# Reading a minibinder's interface with spm2

A phenylalanine projects from a helix near the N-terminus of the target, the ubiquitin-conjugating enzyme spm2 of Schizosaccharomyces pombe. Nearby lie a leucine, several glutamates and a loop mixing acidic and nonpolar residues.

Target sequence: MAKVPRNFKLLEELEKGEKGLGESSCSYGLTNADDITLSDWNATILGPAHSVHENRIYSLKIHCDANYPDAPPIVTFVSRINLPGVDGETGKVNPHKIDCLRHWKREYSMETVLLDLKKEMASSSNRKLPQPPEGSTFF

Starting minibinder, 73 residues: SESEMNDRVVGAMKRLARQYREMMGDKPADMVFVLAPDGTVATISNRGILAMSDAELKAALREIMEAYWRLNQ

Modelled complex:
């Protein structure tokens, strides 16, 4: 697809995130409908099967600044998680630890990030890591 | 496809404009599309979004995209 302005991409993401993909275990939408800059988002990941995260719903916040999608979004877990690349005190995702954030491309999206995070949760090194209590939050 | 993307964007814009009106009433709001790093923009007001047919809004989006491509080579 041809290059598009920031808000055109974010409006498309809004439509996809609200309608869901049906099979997708991820959802996302604006935190507030009055956010006309389309900057602040709530997201969820359903914990992958065959992991300690299974059947837990993880809430996240995603911030898309003015440079998105040329720059990656900033991603922070609200739900507590023990996962390499997620700060244990703040929930902030370290972009150097997630493939799509480390090697960001403008055609990537919020869904790309959420699916990569789910992949990290399901990895052999992470899927059995002890987890904080279900429902606990960083903030 | 480009046409399917534009249809999704039209749908999202109208839904967001309706939600904004439910929350904020007649307070003006503009959807802003930054066309160039120098801050050149195109805007469509919430009233405009709600007043246009889907076809008119899609055409306005197409004009915005063409201007964007010209300004970004």
């Amino acid at each position: 697809m041809a290059k598009v302005p920031r808000n055109f991409k974010l409006l498309e993401e809004l439509e996809k995130g609200e309608k869901g993909l049906g099979e997708s275990s991820c959802s996302y939408g604006l935190t507030n409908a009055d956010d006309i800059t389309l900057s602040d988002w709530n997201a969820t990941i359903l914990g992958p099967a065959h992991s300690v995260h299974e059947n837990r719903i993880y809430s996240l916040k995603i911030h898309c600044d003015a440079n998105y999608p040329d720059a990656p979004p900033i991603v922070t877990f609200v739900s507590r998680i023990n996962l390499p690349g997620v700060d244990g005190e703040t929930g902030k995702v370290n972009p150097h630890k997630i493939d799509c954030l480390r090697h960001w491309k403008r055609e990537y999206s919020m869904e790309t990030v959420l699916l990569d995070l789910k992949k990290e949760m399901a990895s052999s090194s992470n899927r059995k890591l002890p987890q904080p209590p279900e429902g606990s939050t960083f903030f | 496809s480009e046409s399917e993307m534009n249809d999704r964007v039209v749908g999202a814009m109208k839904r967001l404009a309706r939600q904004y009106r439910e929350m904020m009433g007649d307070k003006p709001a503009d959807m802003v599309f930054v066309l160039a790093p120098d801050g050149t923009v195109a805007t469509i007001s919430n009233r405009g979004i709600l007043a246009m047919s889907d076809a008119e809004l899609k055409a306005a989006l197409r004009e915005i995209m063409e201007a964007y491509w010209r300004l970004n080579q």

All structures and binding effects here are model predictions, and experiments could show otherwise. Each variant is compared with the parent sequence, the best design up to that point.

## The nonpolar patch and the scaffold around it

The first variant has arginine in place of Gln19 and phenylalanine in place of Met31. Binder Gln19 touches target Ala33, while Met31 lies against target Asn7, Leu11 and Leu38. Predicted affinity is essentially unchanged, and the parent stays. The arginine pairs with target Glu18 and hydrogen-bonds to the Ala33 backbone, while the phenylalanine trades methionine's partners for target Ile36. A gain and a loss may cancel.

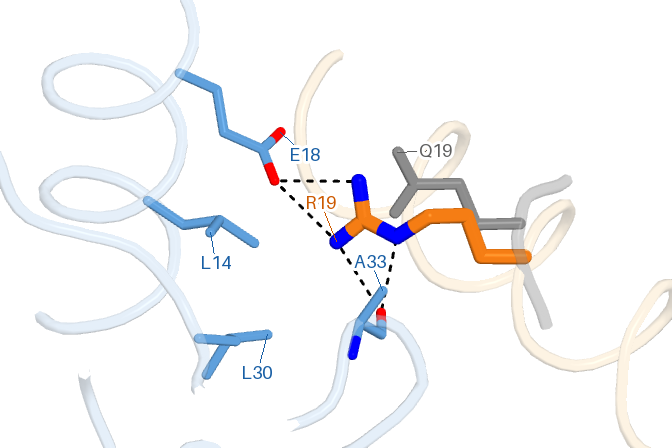
Arginine (orange) in place of binder Gln19 (gray), with target Leu14, Glu18, Leu30 and Ala33 in blue. Here and below, any dashes link polar atoms that lie close in one sampled model; the discussion ignores those that don't recur across predictions.

Next come isoleucine in place of Val9, phenylalanine in place of Met13 and phenylalanine in place of Tyr68. The valine meets target Phe8, Leu11 and Glu12, the methionine meets Leu11, and the tyrosine covers target Lys3 to Pro5, hydrogen-bonding to the Val4 backbone. This variant is predicted to bind far worse and is dropped. It has no reliable modelled placement. Crowding near target Leu11 or loss of the tyrosine hydroxyl could contribute.

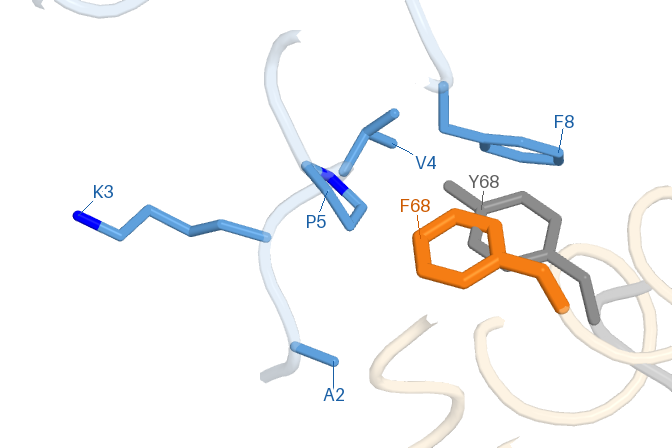
Phenylalanine in place of binder Tyr68 near target Lys3, Val4 and Pro5, with the old binder overlaid on the new pose.

A single swap puts isoleucine in place of Asn46, a residue of the binder's second helix with no lasting target contact. The predicted loss is large, so the parent stands. The binding arrangement is again uncertain, and the contacts offer no explanation.

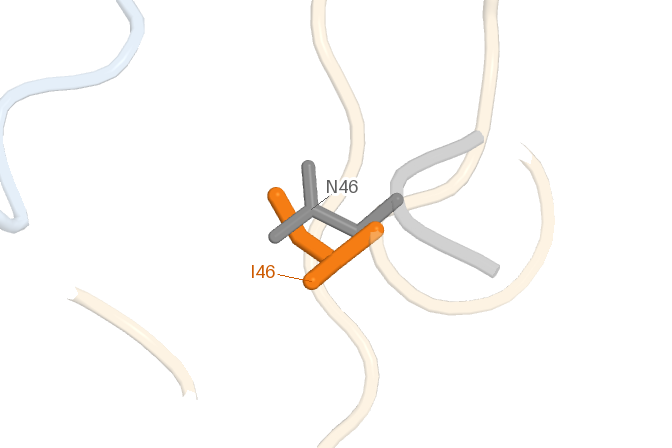
Isoleucine in place of binder Asn46, with no target residue near enough to show.

Another variant combines phenylalanine in place of Met13, which touches target Leu11, with arginine in place of Gln19, which touches target Ala33. Predicted affinity is probably lower, and neither swap is kept. The ring still meets target Leu11, and the arginine repeats its earlier contacts. The rigid ring may fit less well than flexible methionine, though its effect is not isolated.

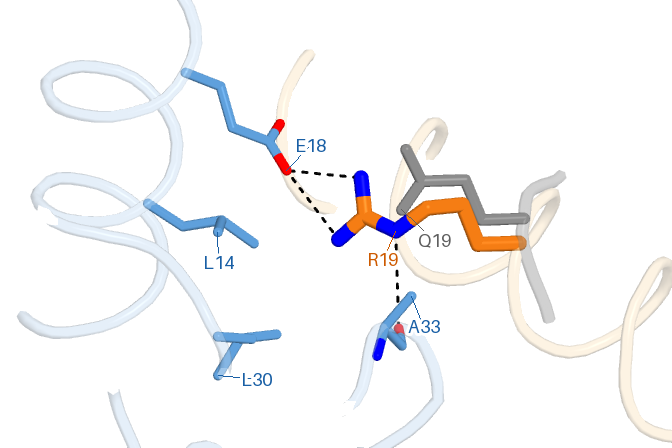
Arginine in place of binder Gln19, beside target Leu14, Glu18, Leu30 and Ala33.

## The glutamate ridge and its surroundings

Binder Arg15 forms salt bridges with target Glu15 and Glu18. Lysine in place of Arg15 is predicted to be tolerated, without a gain, leaving the parent unchanged. Lysine keeps only the bridge to Glu18, which suggests that a positive charge here need not reach both glutamates.

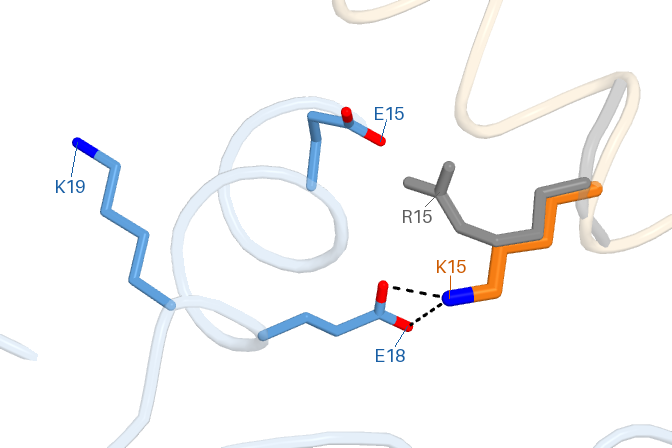
Lysine in place of binder Arg15, with target Glu15, Glu18 and Lys19.

Now consider lysine in place of Met23, proline in place of Thr43 and leucine in place of Met65. In the binder, Met23 touches target Ala33 and Asp34, Thr43 has no consistent target partner, and Met65 rests on target Val4, Pro5 and Phe8. The variant is predicted to bind much more weakly and is set aside. No dependable complex emerges. Proline is a plausible culprit, since it removes a backbone hydrogen-bond donor from a strand and could disturb the fold.

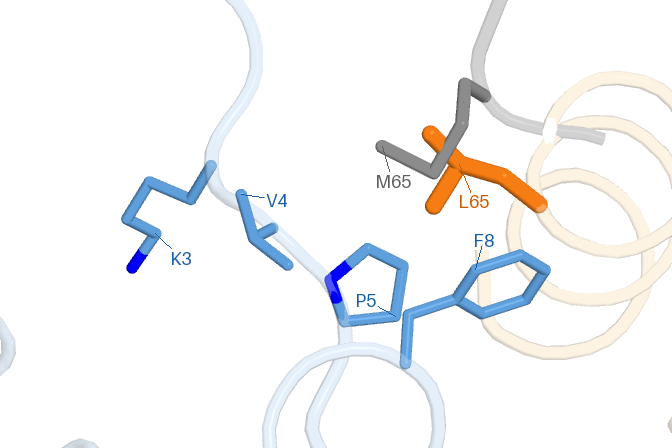
Leucine in place of binder Met65, near target Val4, Pro5 and Phe8.

Binder Gly11, in the first helix, only grazes target Glu15. With arginine in place of Gly11, the design is predicted to bind better and becomes the parent sequence. The new side chain forms a salt bridge with Glu15, despite approaching the positive target Lys19. That pairing probably contributes, and replacing glycine may also steady the helix.

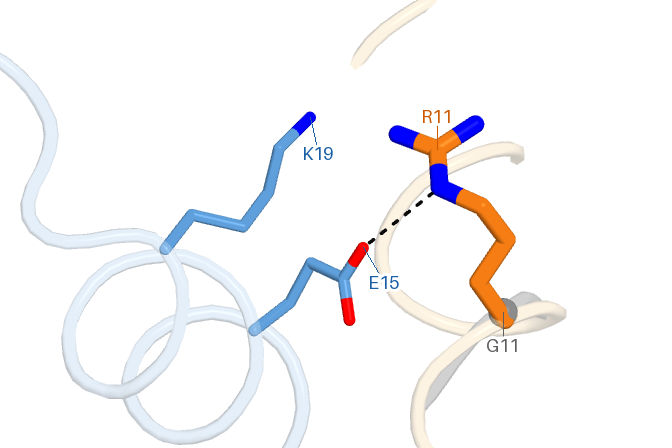
Arginine in place of binder Gly11, with target Glu15 and Lys19.

## The target loop from Ala33 to Leu38

The next variant carries leucine in place of Asn6, arginine in place of Gln19 and isoleucine in place of Asn46. Beforehand, binder Asn6 skims target Phe8, Gln19 touches target Ala33, and Asn46 has no regular contact. There is a slight predicted gain, and all three swaps go forward. Leucine settles against target Phe8, arginine stays on Ala33, and isoleucine just reaches Ile36. Better nonpolar cover for Phe8 may help, but no swap can be credited alone. The contacts do not show why the isoleucine, predicted to be so damaging earlier, is accommodated here.

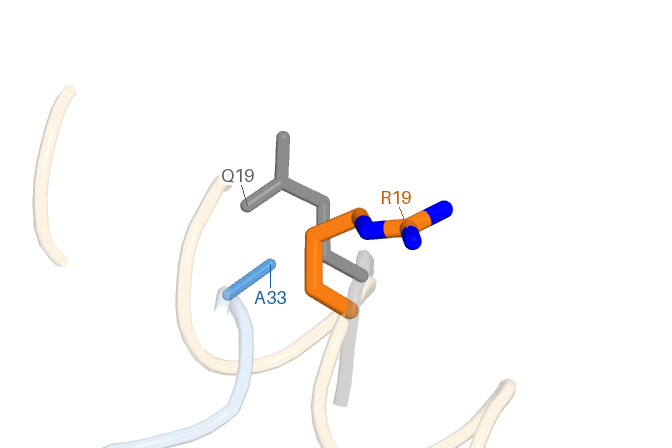
Arginine in place of binder Gln19, next to target Ala33.

From this parent come valine in place of Leu6, glycine in place of Met31 and phenylalanine in place of Ile46. The outgoing residues touch target Phe8, Leu11 and, faintly, Ile36, respectively. Predicted affinity is far lower, and the parent is retained. The binder shifts: the phenylalanine lies against target Ile36, but neither valine nor glycine holds a contact. Lost nonpolar packing and a strand loosened by glycine are plausible causes.

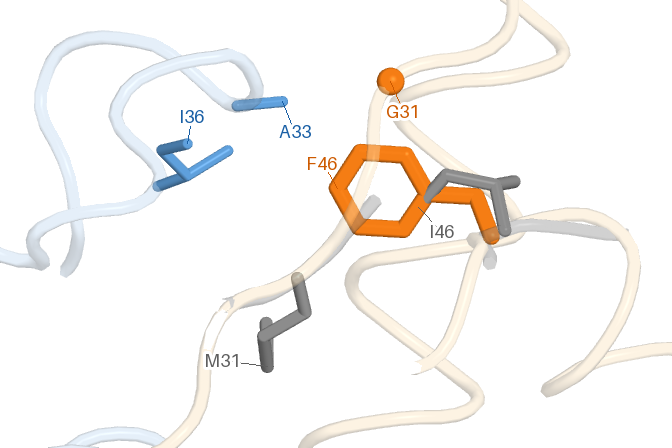
Glycine in place of binder Met31 and phenylalanine in place of Ile46, near target Ala33 and Ile36, with the old binder overlaid on the new pose.

At the end of the binder's first helix, Met23 rests on target Asp34 and Met24 brushes it. Lysine in place of Met23, together with histidine in place of Met24, is predicted to be slightly advantageous, giving a new parent sequence. Lysine makes a salt bridge to Asp34, and histidine hydrogen-bonds to it. Polar partners likely suit this carboxylate better than methionines do, although their separate shares are unknown.

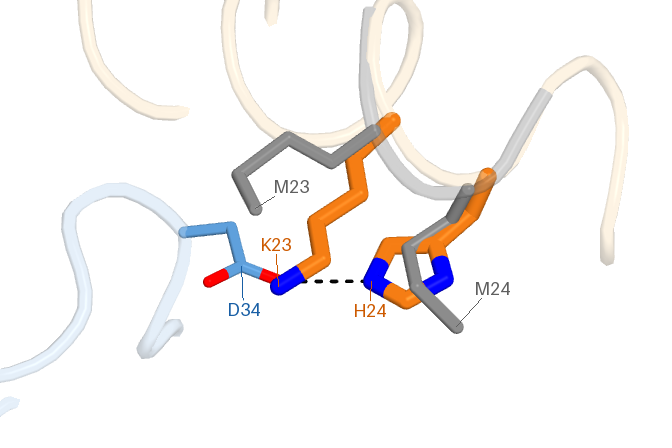
Lysine in place of binder Met23 and histidine in place of Met24, with target Asp34.

## The target's first helix and N-terminal tail

Along the binder's first helix, a variant puts phenylalanine in place of Leu6, lysine in place of Arg8 and tyrosine in place of Ala12. The leucine touches target Phe8, the arginine pairs with target Glu12 and leans on Glu15, and the alanine meets target Leu11 and Glu15. Predicted binding is about the same, so the swaps are left behind. Phenylalanine keeps the Phe8 contact, lysine bridges to Glu15, and tyrosine lies against target Leu14 and Glu15 while hydrogen-bonding to Glu18. Binder Arg15 loses its bridge to Glu15, so the swaps seem mostly to redistribute interactions.

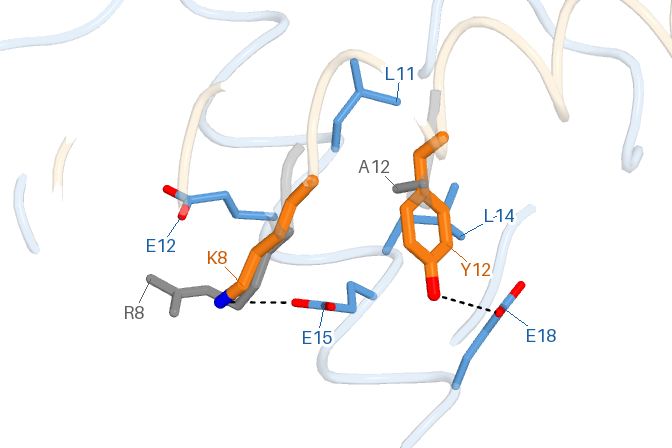
Tyrosine in place of binder Ala12 and lysine in place of Arg8, with target Leu11, Glu12, Leu14, Glu15 and Glu18.

Binder Trp69 touches target Ala2 and hydrogen-bonds to the backbone of target Lys3. Glutamine in place of Trp69 leaves predicted affinity level and is not adopted. The hydrogen bond survives, and the large ring appears dispensable.

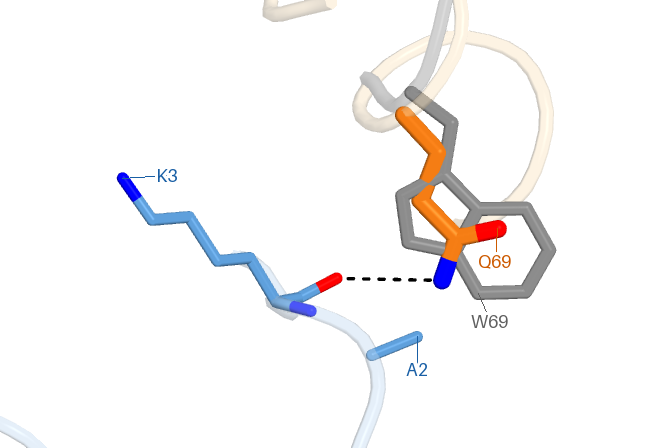
Glutamine in place of binder Trp69, beside target Ala2 and Lys3.

A related variant has glutamate in place of Asp30, leucine in place of Met65 and glutamine in place of Trp69. The aspartate lightly contacts target Ile36, the methionine covers target Val4 and Phe8, and the tryptophan meets target Ala2 and Lys3. The set is predicted to be tolerated, with no advantage over the parent, which stays. Glutamate and leucine keep their predecessors' partners, while glutamine only skims the tail and binder Lys23 loses its bridge to target Asp34. Leucine thus seems an adequate nonpolar substitute, adding to the suspicion about the earlier proline.

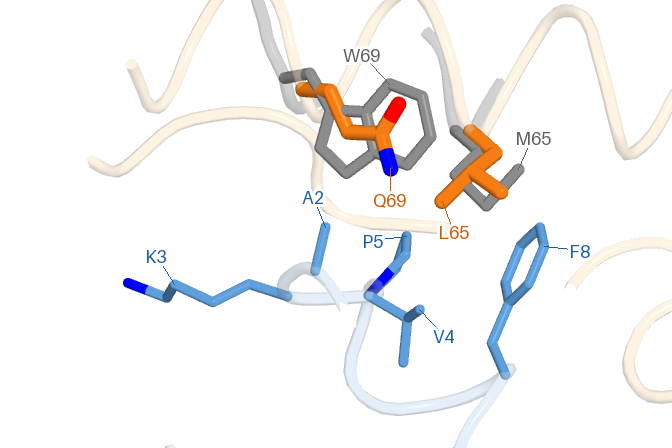
Leucine in place of binder Met65 and glutamine in place of Trp69, with target Ala2 to Pro5 and Phe8.

Binder Tyr68 lies across target Lys3, Val4 and Pro5. With isoleucine in place of Tyr68, the design is predicted to bind about equally well, and the parent remains. Isoleucine touches only Pro5, which binder Met65 now also reaches. A smaller nonpolar side chain may suffice at this edge.

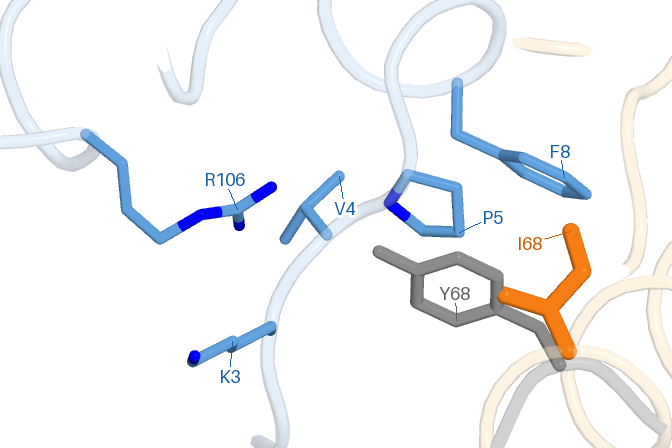
Isoleucine in place of binder Tyr68, with target Lys3, Val4, Pro5, Phe8 and Arg106.

## The whole interface

The best design of the series carries Leu6, Arg11, Arg19, Lys23, His24 and Ile46. It is predicted to bind far more tightly than the start, with a confidently modelled interface.

Its sequence: SESEMLDRVVRAMKRLARRYREKHGDKPADMVFVLAPDGTVATISIRGILAMSDAELKAALREIMEAYWRLNQ

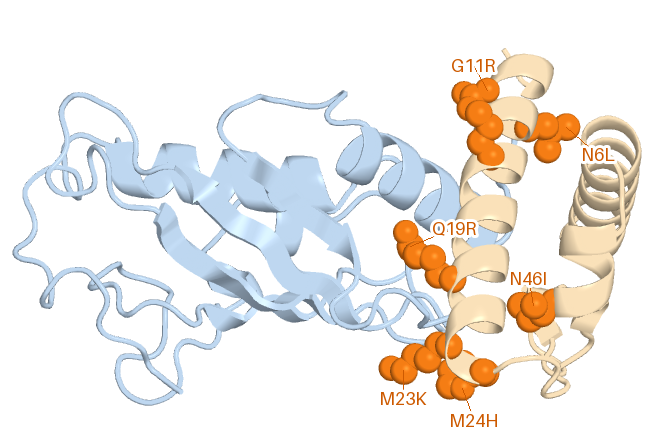
The final complex, with the target pale blue, the binder pale orange and side chains that differ from the start as orange spheres.

The predictions favor a nonpolar center over target Phe8 and Leu11, supplied by binder Met5, Leu6, Val9, Met13, Met31 and Phe33, with Leu61, Ile64 and Met65 from the third helix. Binder Val32 adds a backbone hydrogen bond to target Asn7, while binder Leu16, Tyr20 and Ile46 cover target Ile36.

Around that center, they favor positive or hydrogen-bonding side chains. Arginines at binder positions 8, 11, 15 and 19 face target Glu12, Glu15 and Glu18, and binder Lys23 and His24 meet target Asp34. Of these, only Arg11 shows a predicted gain as a single swap. There is latitude for lysine at binder position 15, leucine at 65, isoleucine at 68 and glutamine at 69.

The predictions disfavor variants that put proline or glycine into the binder's strands, strip packing from positions 6 and 31, or add bulk at 9 and 13, though these cautions all rest on combined swaps. Isoleucine at binder position 46 fares very differently between backgrounds, so it is best judged within the full sequence.